Single edits to a minibinder against an EfeO-type cupredoxin-like protein

The target, an EfeO-type cupredoxin-like domain-containing protein from Hyphomicrobiales (possibly one domain of it): MCATRPNPVLTALAATLAVFLFDPSAPASAKEMRVTISNFTFEPQTTTIARGETVRFVNSDDMVHVVVATDGSFRSEALDTGDSFTAAFTKPGSFTYFCGLHPFMKGTIVVK

The starting design, a helical minibinder of 75 residues: GLSLEEKLRLFMIEFKEYVKENFEKAGGTLEALKELYEEFKEDFLEENEVESEEFDEQMNHRSIEVLYKILKKKQ

The predicted pose of the binder on its target:
């Protein structure tokens, strides 16, 4: 009675295994930062983001506001309570903005 | 001392409350709202030592027309 065990032959092939890095190509790194408009204030007043990130301005005030870039690069429509506006930033720097109806309301986006 | 921005924020907050109490009594029209605004602004500028030119640079006069539309929309 001889049980012949199958020899575990080394199937170690000298295979040139091409390691394929599957890249889903999802740009999941594009963050959206939030600025809340409340009591005639942008909160936070200064927001720091990386290039390629976006900022969403959400009006939580019971007054209409308009978000206007000082350099003219963006201008929202009138934002009623609950409305939002999103702007993208592709260049590094410090970019000021204000409310078009209440220019005393000012904010800054710092892009690294 | 309050900065100009802080003074103007107080202006808007206080003016909104003033309008709530007085808009309908004054007639509930755009003209009435403009009169309330100018009277409130005059008192505010004097009490807070804000120059009219500084105020006008930081307060778009169109904001009153927008406020009027908001007030009528609530009715």
């Amino acid at each position: 009675m001889c049980a012949t065990r199958p020899n575990p032959v080394l199937t170690a092939l000298a295979a040139t295994l091409a390691v394929f890095l599957f890249d889903p190509s999802a740009p999941a790194s594009a963050k959206e930062m939030r600025v809340t408009i409340s009591n005639f204030t942008f909160e936070p007043q200064t927001t720091t983001i990386a290039r390629g990130e976006t900022v969403r301005f959400v009006n939580s005030d019971d007054m209409v506001h308009v978000v206007v870039a000082t350099d003219g690069s963006f201008r929202s429509e009138a934002l009623d309570t609950g409305d939002s506006f999103t702007a993208a930033f592709t260049k590094p720097g410090s970019f000021t903005y204000f409310c078009g109806l209440h220019p005393f309301m000012k904010g800054t986006i710092v892009v690294k | 001392g309050l900065s100009l921005e802080e003074k103007l924020r107080l202006f808007m907050i206080e003016f909104k409350e003033y309008v709530k109490e007085n808009f309908e009594k004054a007639g509930g029209t755009l003209e009435a709202l403009k009169e309330l605004y100018e009277e409130f602004k005059e008192d505010f500028l004097e009490e807070n030592e804000v120059e009219s030119e500084e105020f006008d640079e930081q307060m778009n006069h169109r904001s009153i027309e927008v406020l009027y539309k908001i007030l009528k929309k609530k009715q």

The site lay mostly on target loops, where the hydrophobic F40, M63, V64, L101 and F104 sat among polar residues such as D62 and H102. Binder helix 1 lay against target F40 and F104 and reached D62. Helix 3 and the loop after it hydrogen-bonded to the target backbone at G100, L101 and F104, and helix 4 covered target M63, V64 and L101.

All structures and binding outcomes here were computed predictions, untested by experiment. Each mutant carried one edit and was compared with the reference, the best design up to that point.

Mutant 1 carried R62F in binder helix 4, where the arginine only grazed target L101. It was predicted to bind much more weakly than the starting design, which remained the reference. The mutant could not be placed reliably on the target, so its contacts offered no explanation, although a nearby leucine might have seemed a natural partner for an aromatic ring.

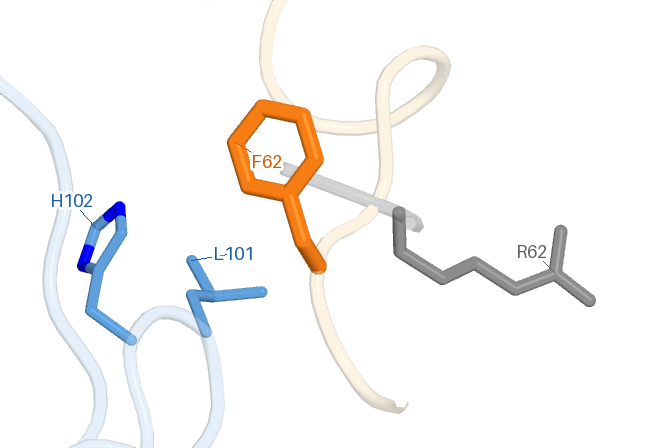
Binder edit R62F near target L101 and H102, with the old side chain in gray, the new one in orange and target residues in blue. These views use one predicted model apiece and draw its polar contacts as dashes; the discussion ignores those that don't recur across predictions.

In mutant 2, R9T replaced a helix 1 arginine that rested against target F40. Predicted binding was weaker, and the edit was dropped. The threonine only brushed target N39, F40, T41 and F104. Binder M12 also lost target H102, and binder K16 shifted its packing from target F40 to D62. The short, branched side chain probably could not reach as far across F40 as the long aliphatic stem of arginine.

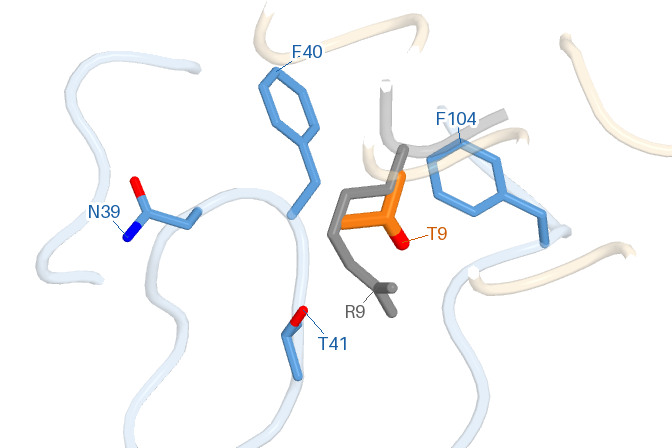
Binder edit R9T with target N39, F40, T41 and F104.

Mutant 3 introduced E57D in helix 3, shortening a glutamate that made only glancing contact with target P103. It was predicted to bind about as tightly as the reference and was not kept. The aspartate had the same marginal contact and the same charge, which suggested that a small change in length mattered little here.

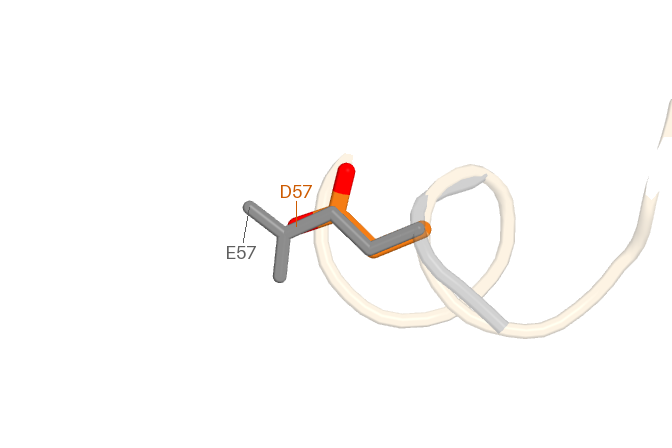
Binder edit E57D, with no target residue near enough to draw.

The edit in mutant 4 was L8M, at a helix 1 leucine that lay against target F104. This mutant was predicted to bind more tightly and became the reference. Methionine kept the contact with F104, while binder R9 gained packing against target T41 and binder Q58 lost its backbone-to-backbone hydrogen bond with target F104. The longer, unbranched side chain may have adapted better to the aromatic ring, with which methionine sulfur can interact favorably.

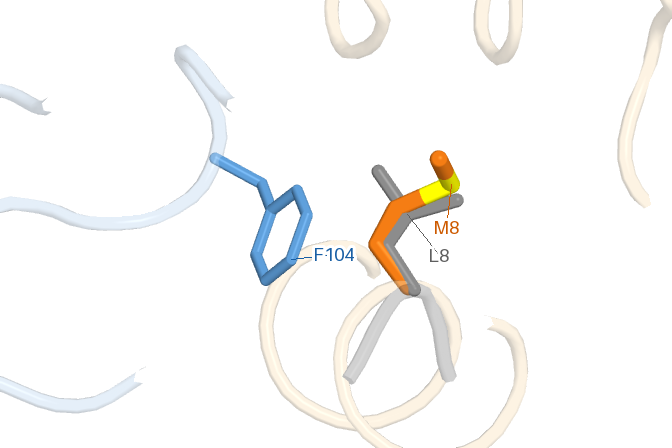
Binder edit L8M beside target F104.

Mutant 5 applied R62F to the reference containing M8, in which the helix 4 arginine again just skimmed target L101. The prediction was for much weaker binding, and the edit was discarded. No dependable model of the complex emerged, so the methionine in helix 1 had evidently not offset whatever the phenylalanine disturbed.

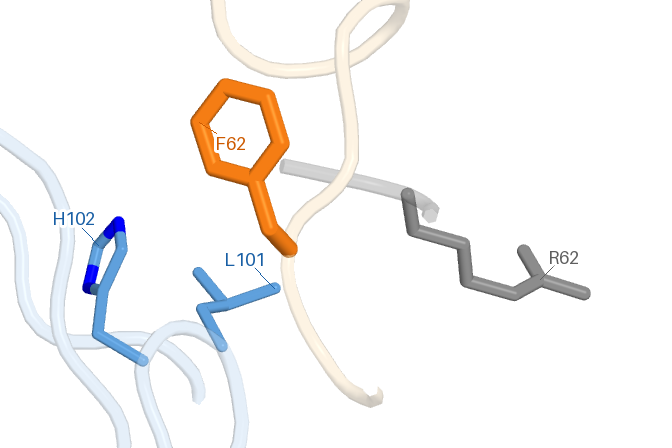
Binder edit R62F, overlaid on the earlier design's pose, with target L101 and H102.

In mutant 6, K16E reversed the charge of a helix 1 lysine that formed a salt bridge with target D62 and touched target M63. The mutant was predicted to bind much more weakly and was set aside. The glutamate still touched M63 and hydrogen-bonded to target H102, but the binder shifted. Helix 4 gained contacts with target A78, L101 and P103, while binder E5 lost target Q45 and F104, and binder R9 lost target T41. Repulsion between the new carboxylate and target D62 was a likely cause.

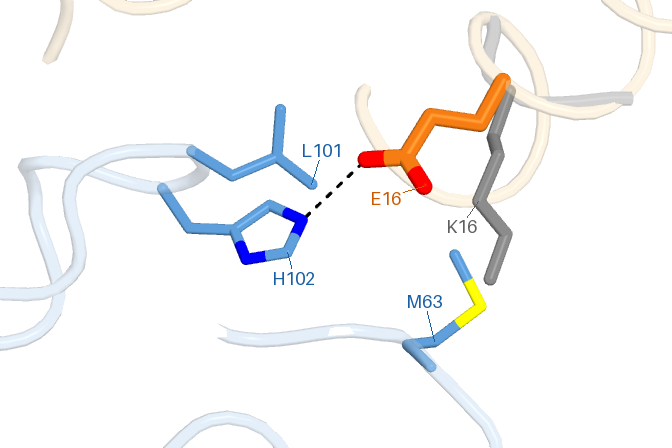
Binder edit K16E, with the old binder overlaid on the new pose, near target M63, L101 and H102.

Mutant 7 carried M12R, at a helix 1 methionine nestled among target F40, H102 and F104. Binding was predicted to be much weaker, so the reference stood. The model gave no trustworthy placement from which to read new contacts. The surroundings of the methionine suggested a reason: a charged guanidinium group would be costly to bury among these rings without an acidic partner.

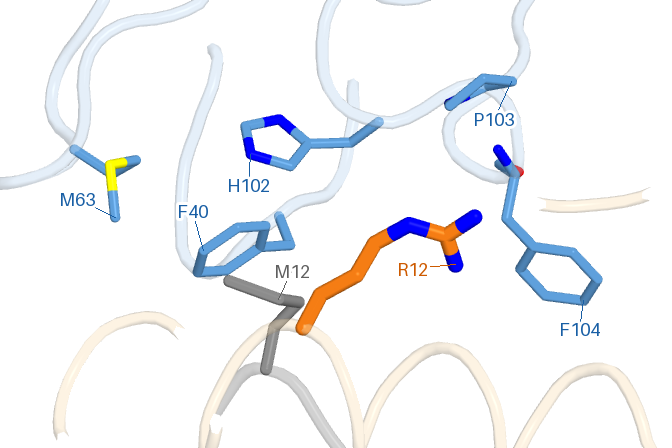
Binder edit M12R with target F40, M63, H102, P103 and F104.

With K25E, mutant 8 reversed a charge farther along helix 1, where the lysine had no lasting contact with the target. Predicted binding was essentially unchanged, and the lysine was retained. The glutamate also stayed clear of the target, although binder R9 lost its packing against target T41. The position probably lay too far from the interface for its charge to matter.

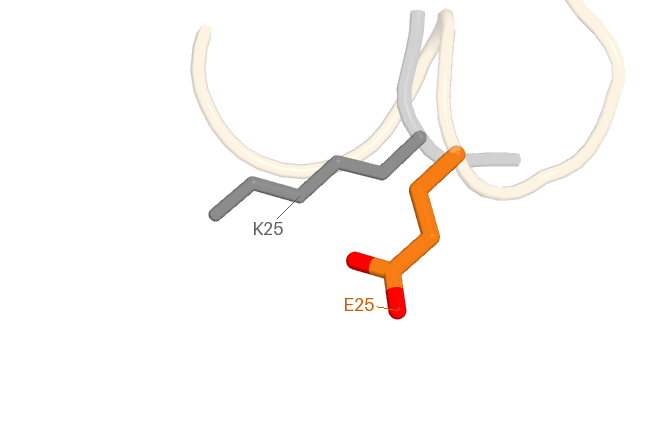
Binder edit K25E, with no target residue within drawing range.

Mutant 9 introduced E5S near the start of helix 1, where the glutamate hydrogen-bonded to target Q45 and leaned on target F104. It was predicted to bind more tightly and became the reference, now carrying both L8M and E5S. Serine still touched F104 and hydrogen-bonded to its backbone in place of Q45. Binder R9 gained packing against target F104 and a hydrogen bond to the backbone of target N39, and binder Q58 recovered its backbone-to-backbone bond with F104. Binder R9 and K16 lost contact with target T41 and M63, respectively. The small hydroxyl side chain may have let this end of the helix settle closer to the target backbone.

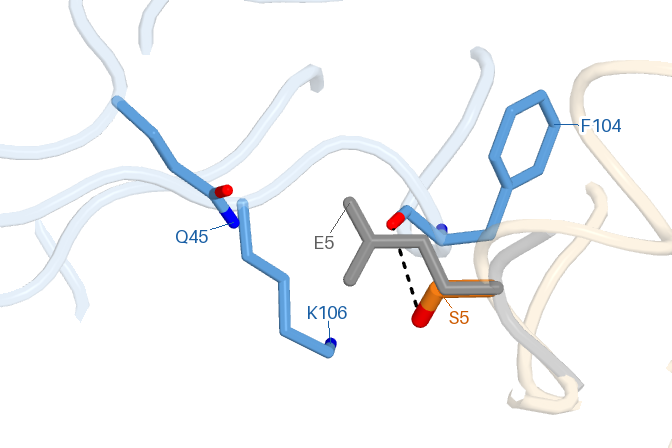
Binder edit E5S with target Q45, F104 and K106.

In mutant 10, K16Q neutralized the helix 1 lysine, which now lay against target F40 while pairing with target D62. The mutant was predicted to bind about as tightly as the reference and was not adopted. Glutamine gave up the salt bridge but packed against target F40 and M63. Taken with K16E, this suggested that avoiding a negative charge mattered more than supplying a positive one, perhaps because binder K20 also paired with D62 in this reference.

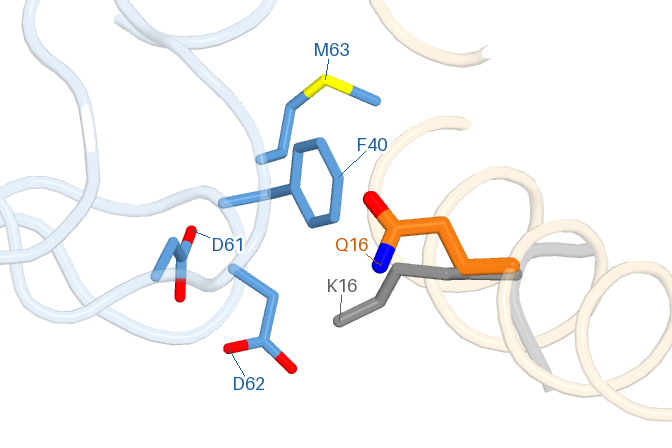
Binder edit K16Q with target F40, D61, D62 and M63.

Mutant 11 placed R62F on the reference containing S5 and M8, where the arginine still had only a slight contact with target L101. It was predicted to bind much more weakly and was rejected. Once more, no reliable bound arrangement was found. The same result on three backgrounds hinted that the arginine supported the binder's own structure, or that phenylalanine disrupted it, but the contacts could establish neither.

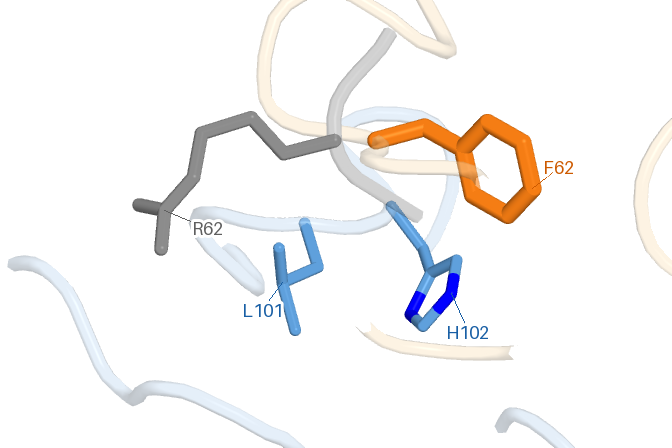
Binder edit R62F, superimposed on the earlier design's pose, beside target L101 and H102.

The edit in mutant 12 was I70L, at a helix 4 isoleucine in contact with target M63. Predicted binding stayed about level, and the reference was unchanged. Leucine reached target V64 as well as M63, and binder K73 formed a salt bridge with target D80. Binder S63 traded its hydrogen bond to target H102 for packing against target L101, while binder V66 lost target M63. These gains and losses may have roughly cancelled.

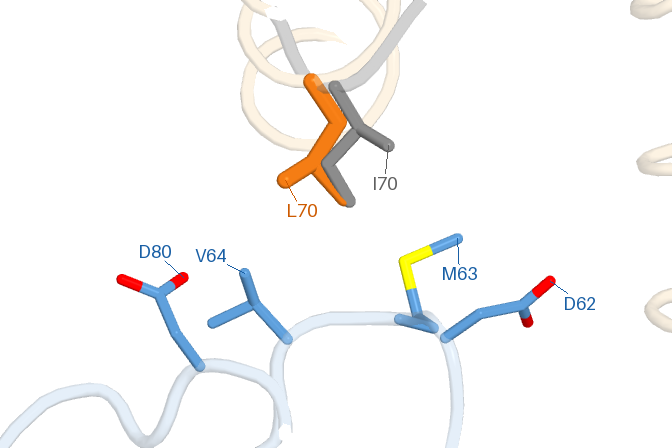
Binder edit I70L with target D62, M63, V64 and D80.

Mutant 13 carried Q58F in helix 3. The glutamine packed against target F104, hydrogen-bonded to that residue's backbone through both its own backbone and its side chain, and also bonded to target K106. The mutant was predicted to bind much more weakly and was dropped. Phenylalanine lay against F104 and K106 but made none of those hydrogen bonds, and binder K20 lost its salt bridge with target D62. Nonpolar contact apparently could not replace the polar network around the amide.

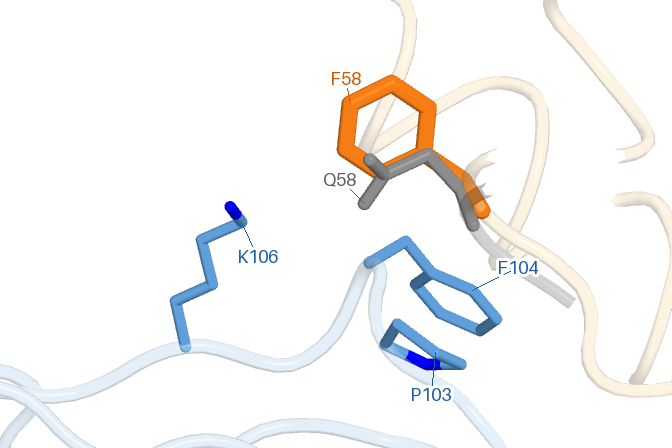
Binder edit Q58F with target P103, F104 and K106.

In mutant 14, H61L replaced a helix 4 histidine that had no persistent target contact. There was no appreciable change in predicted binding, and the edit was not carried forward. Leucine did not engage the target either. Elsewhere, binder S63 gained packing against target H102, binder V66 lost target L101, and binder Q58 lost its backbone-to-backbone bond with target F104. That bond therefore seemed dispensable while the glutamine's other bonds remained.

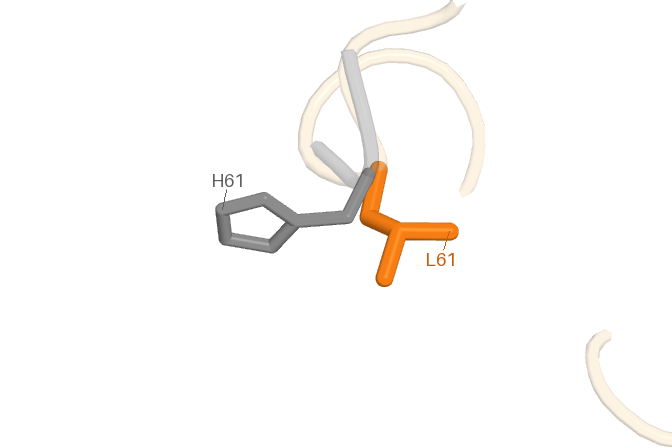
Binder edit H61L, with no target residue close enough to show.

Mutant 15 introduced N60M in the loop between helices 3 and 4. The asparagine hydrogen-bonded to the backbone of target G100, paired backbone to backbone with target L101, and packed against it. This mutant was predicted to bind more weakly, and asparagine was retained. Methionine made no stable target contact. Binder M59 gained packing against target H102 and P103, but binder S5 and Q58 lost their hydrogen bonds to the backbone of target F104. The short amide probably pinned the loop in a position that also supported those bonds.

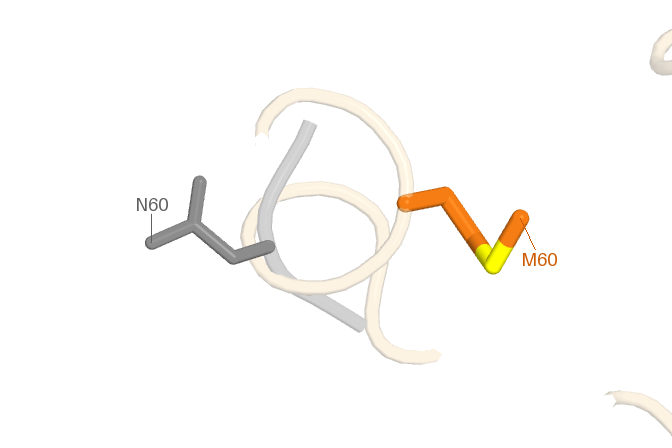
Binder edit N60M, with the old binder overlaid on the new pose and no target residue near enough to draw.

With M59F, mutant 16 changed the adjacent loop methionine, which rested on target F104. Its predicted binding was similar to that of the reference, which was kept. The phenylalanine met target H102 instead, as did binder M12, and binder R9 moved from target F40 to T41. Binder K20 lost its salt bridge and binder Q58 its backbone-to-backbone bond. The position seemed able to hold another large hydrophobic side chain, with no net benefit.

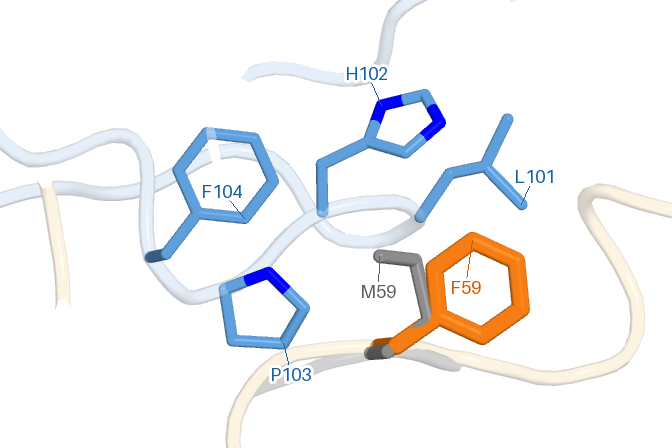
Binder edit M59F with target L101, H102, P103 and F104.

Mutant 17 carried L67I, at a helix 4 leucine that lay against target M63. It was predicted to bind much more weakly and was discarded. Isoleucine still touched M63, and binder R9, M12 and K16 gained contacts with target T41, H102 and M63, respectively. However, binder Q58 lost its hydrogen bond to target K106 and its backbone-to-backbone bond with target F104, and binder M59 came away from F104. Branching next to the backbone may have altered how helix 4 sat, though the contacts did not fully explain so large an effect.

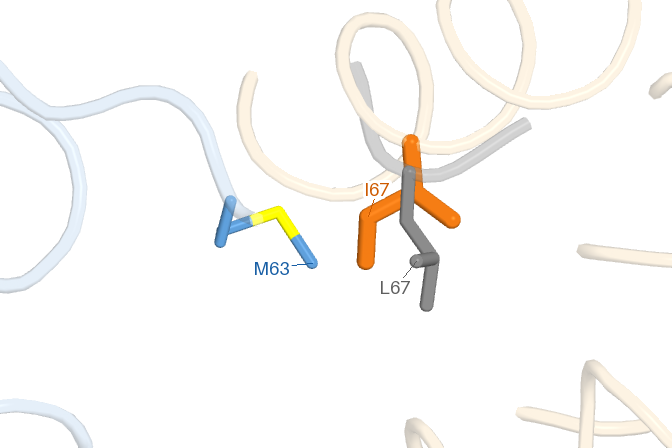
Binder edit L67I beside target M63.

The best design overall was mutant 9, which combined E5S and L8M and was predicted to bind much more tightly than the starting design: GLSLSEKMRLFMIEFKEYVKENFEKAGGTLEALKELYEEFKEDFLEENEVESEEFDEQMNHRSIEVLYKILKKKQ

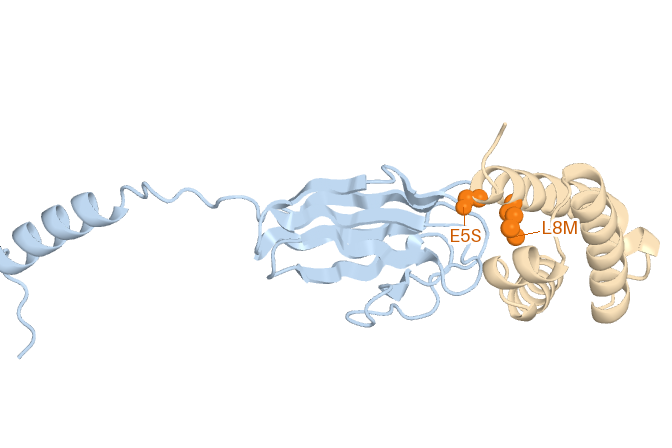
The whole final complex, with the target in pale blue, the binder in pale orange and the side chains changed by E5S and L8M as orange spheres.

The predictions favored a binder that surrounded target F40 and F104 with flexible, largely nonpolar side chains while hydrogen-bonding to the target's loop backbone. On binder helix 1, this meant a small hydroxyl side chain at position 5, methionine at 8 and 12, and the long reach of arginine at 9, with I13 also covering F40. Binder position 16, near target D62, accepted lysine or glutamine. The amides of binder Q58 and N60 were preferred over the hydrophobic replacements tried, and tied the binder to the backbone of target G100, L101 and F104. On helix 4, binder V66, L67 and I70 covered the patch around target M63, with leucine favored at 67 and either leucine or isoleucine accepted at 70.

The predictions disfavored threonine at binder position 9, arginine at 12, a negative charge at 16, phenylalanine at 58, methionine at 60 and isoleucine at 67. They also consistently disfavored phenylalanine in place of binder R62, despite that arginine's slight contact with the target. The edits tried at binder positions 25, 57, 59 and 61 made little predicted difference.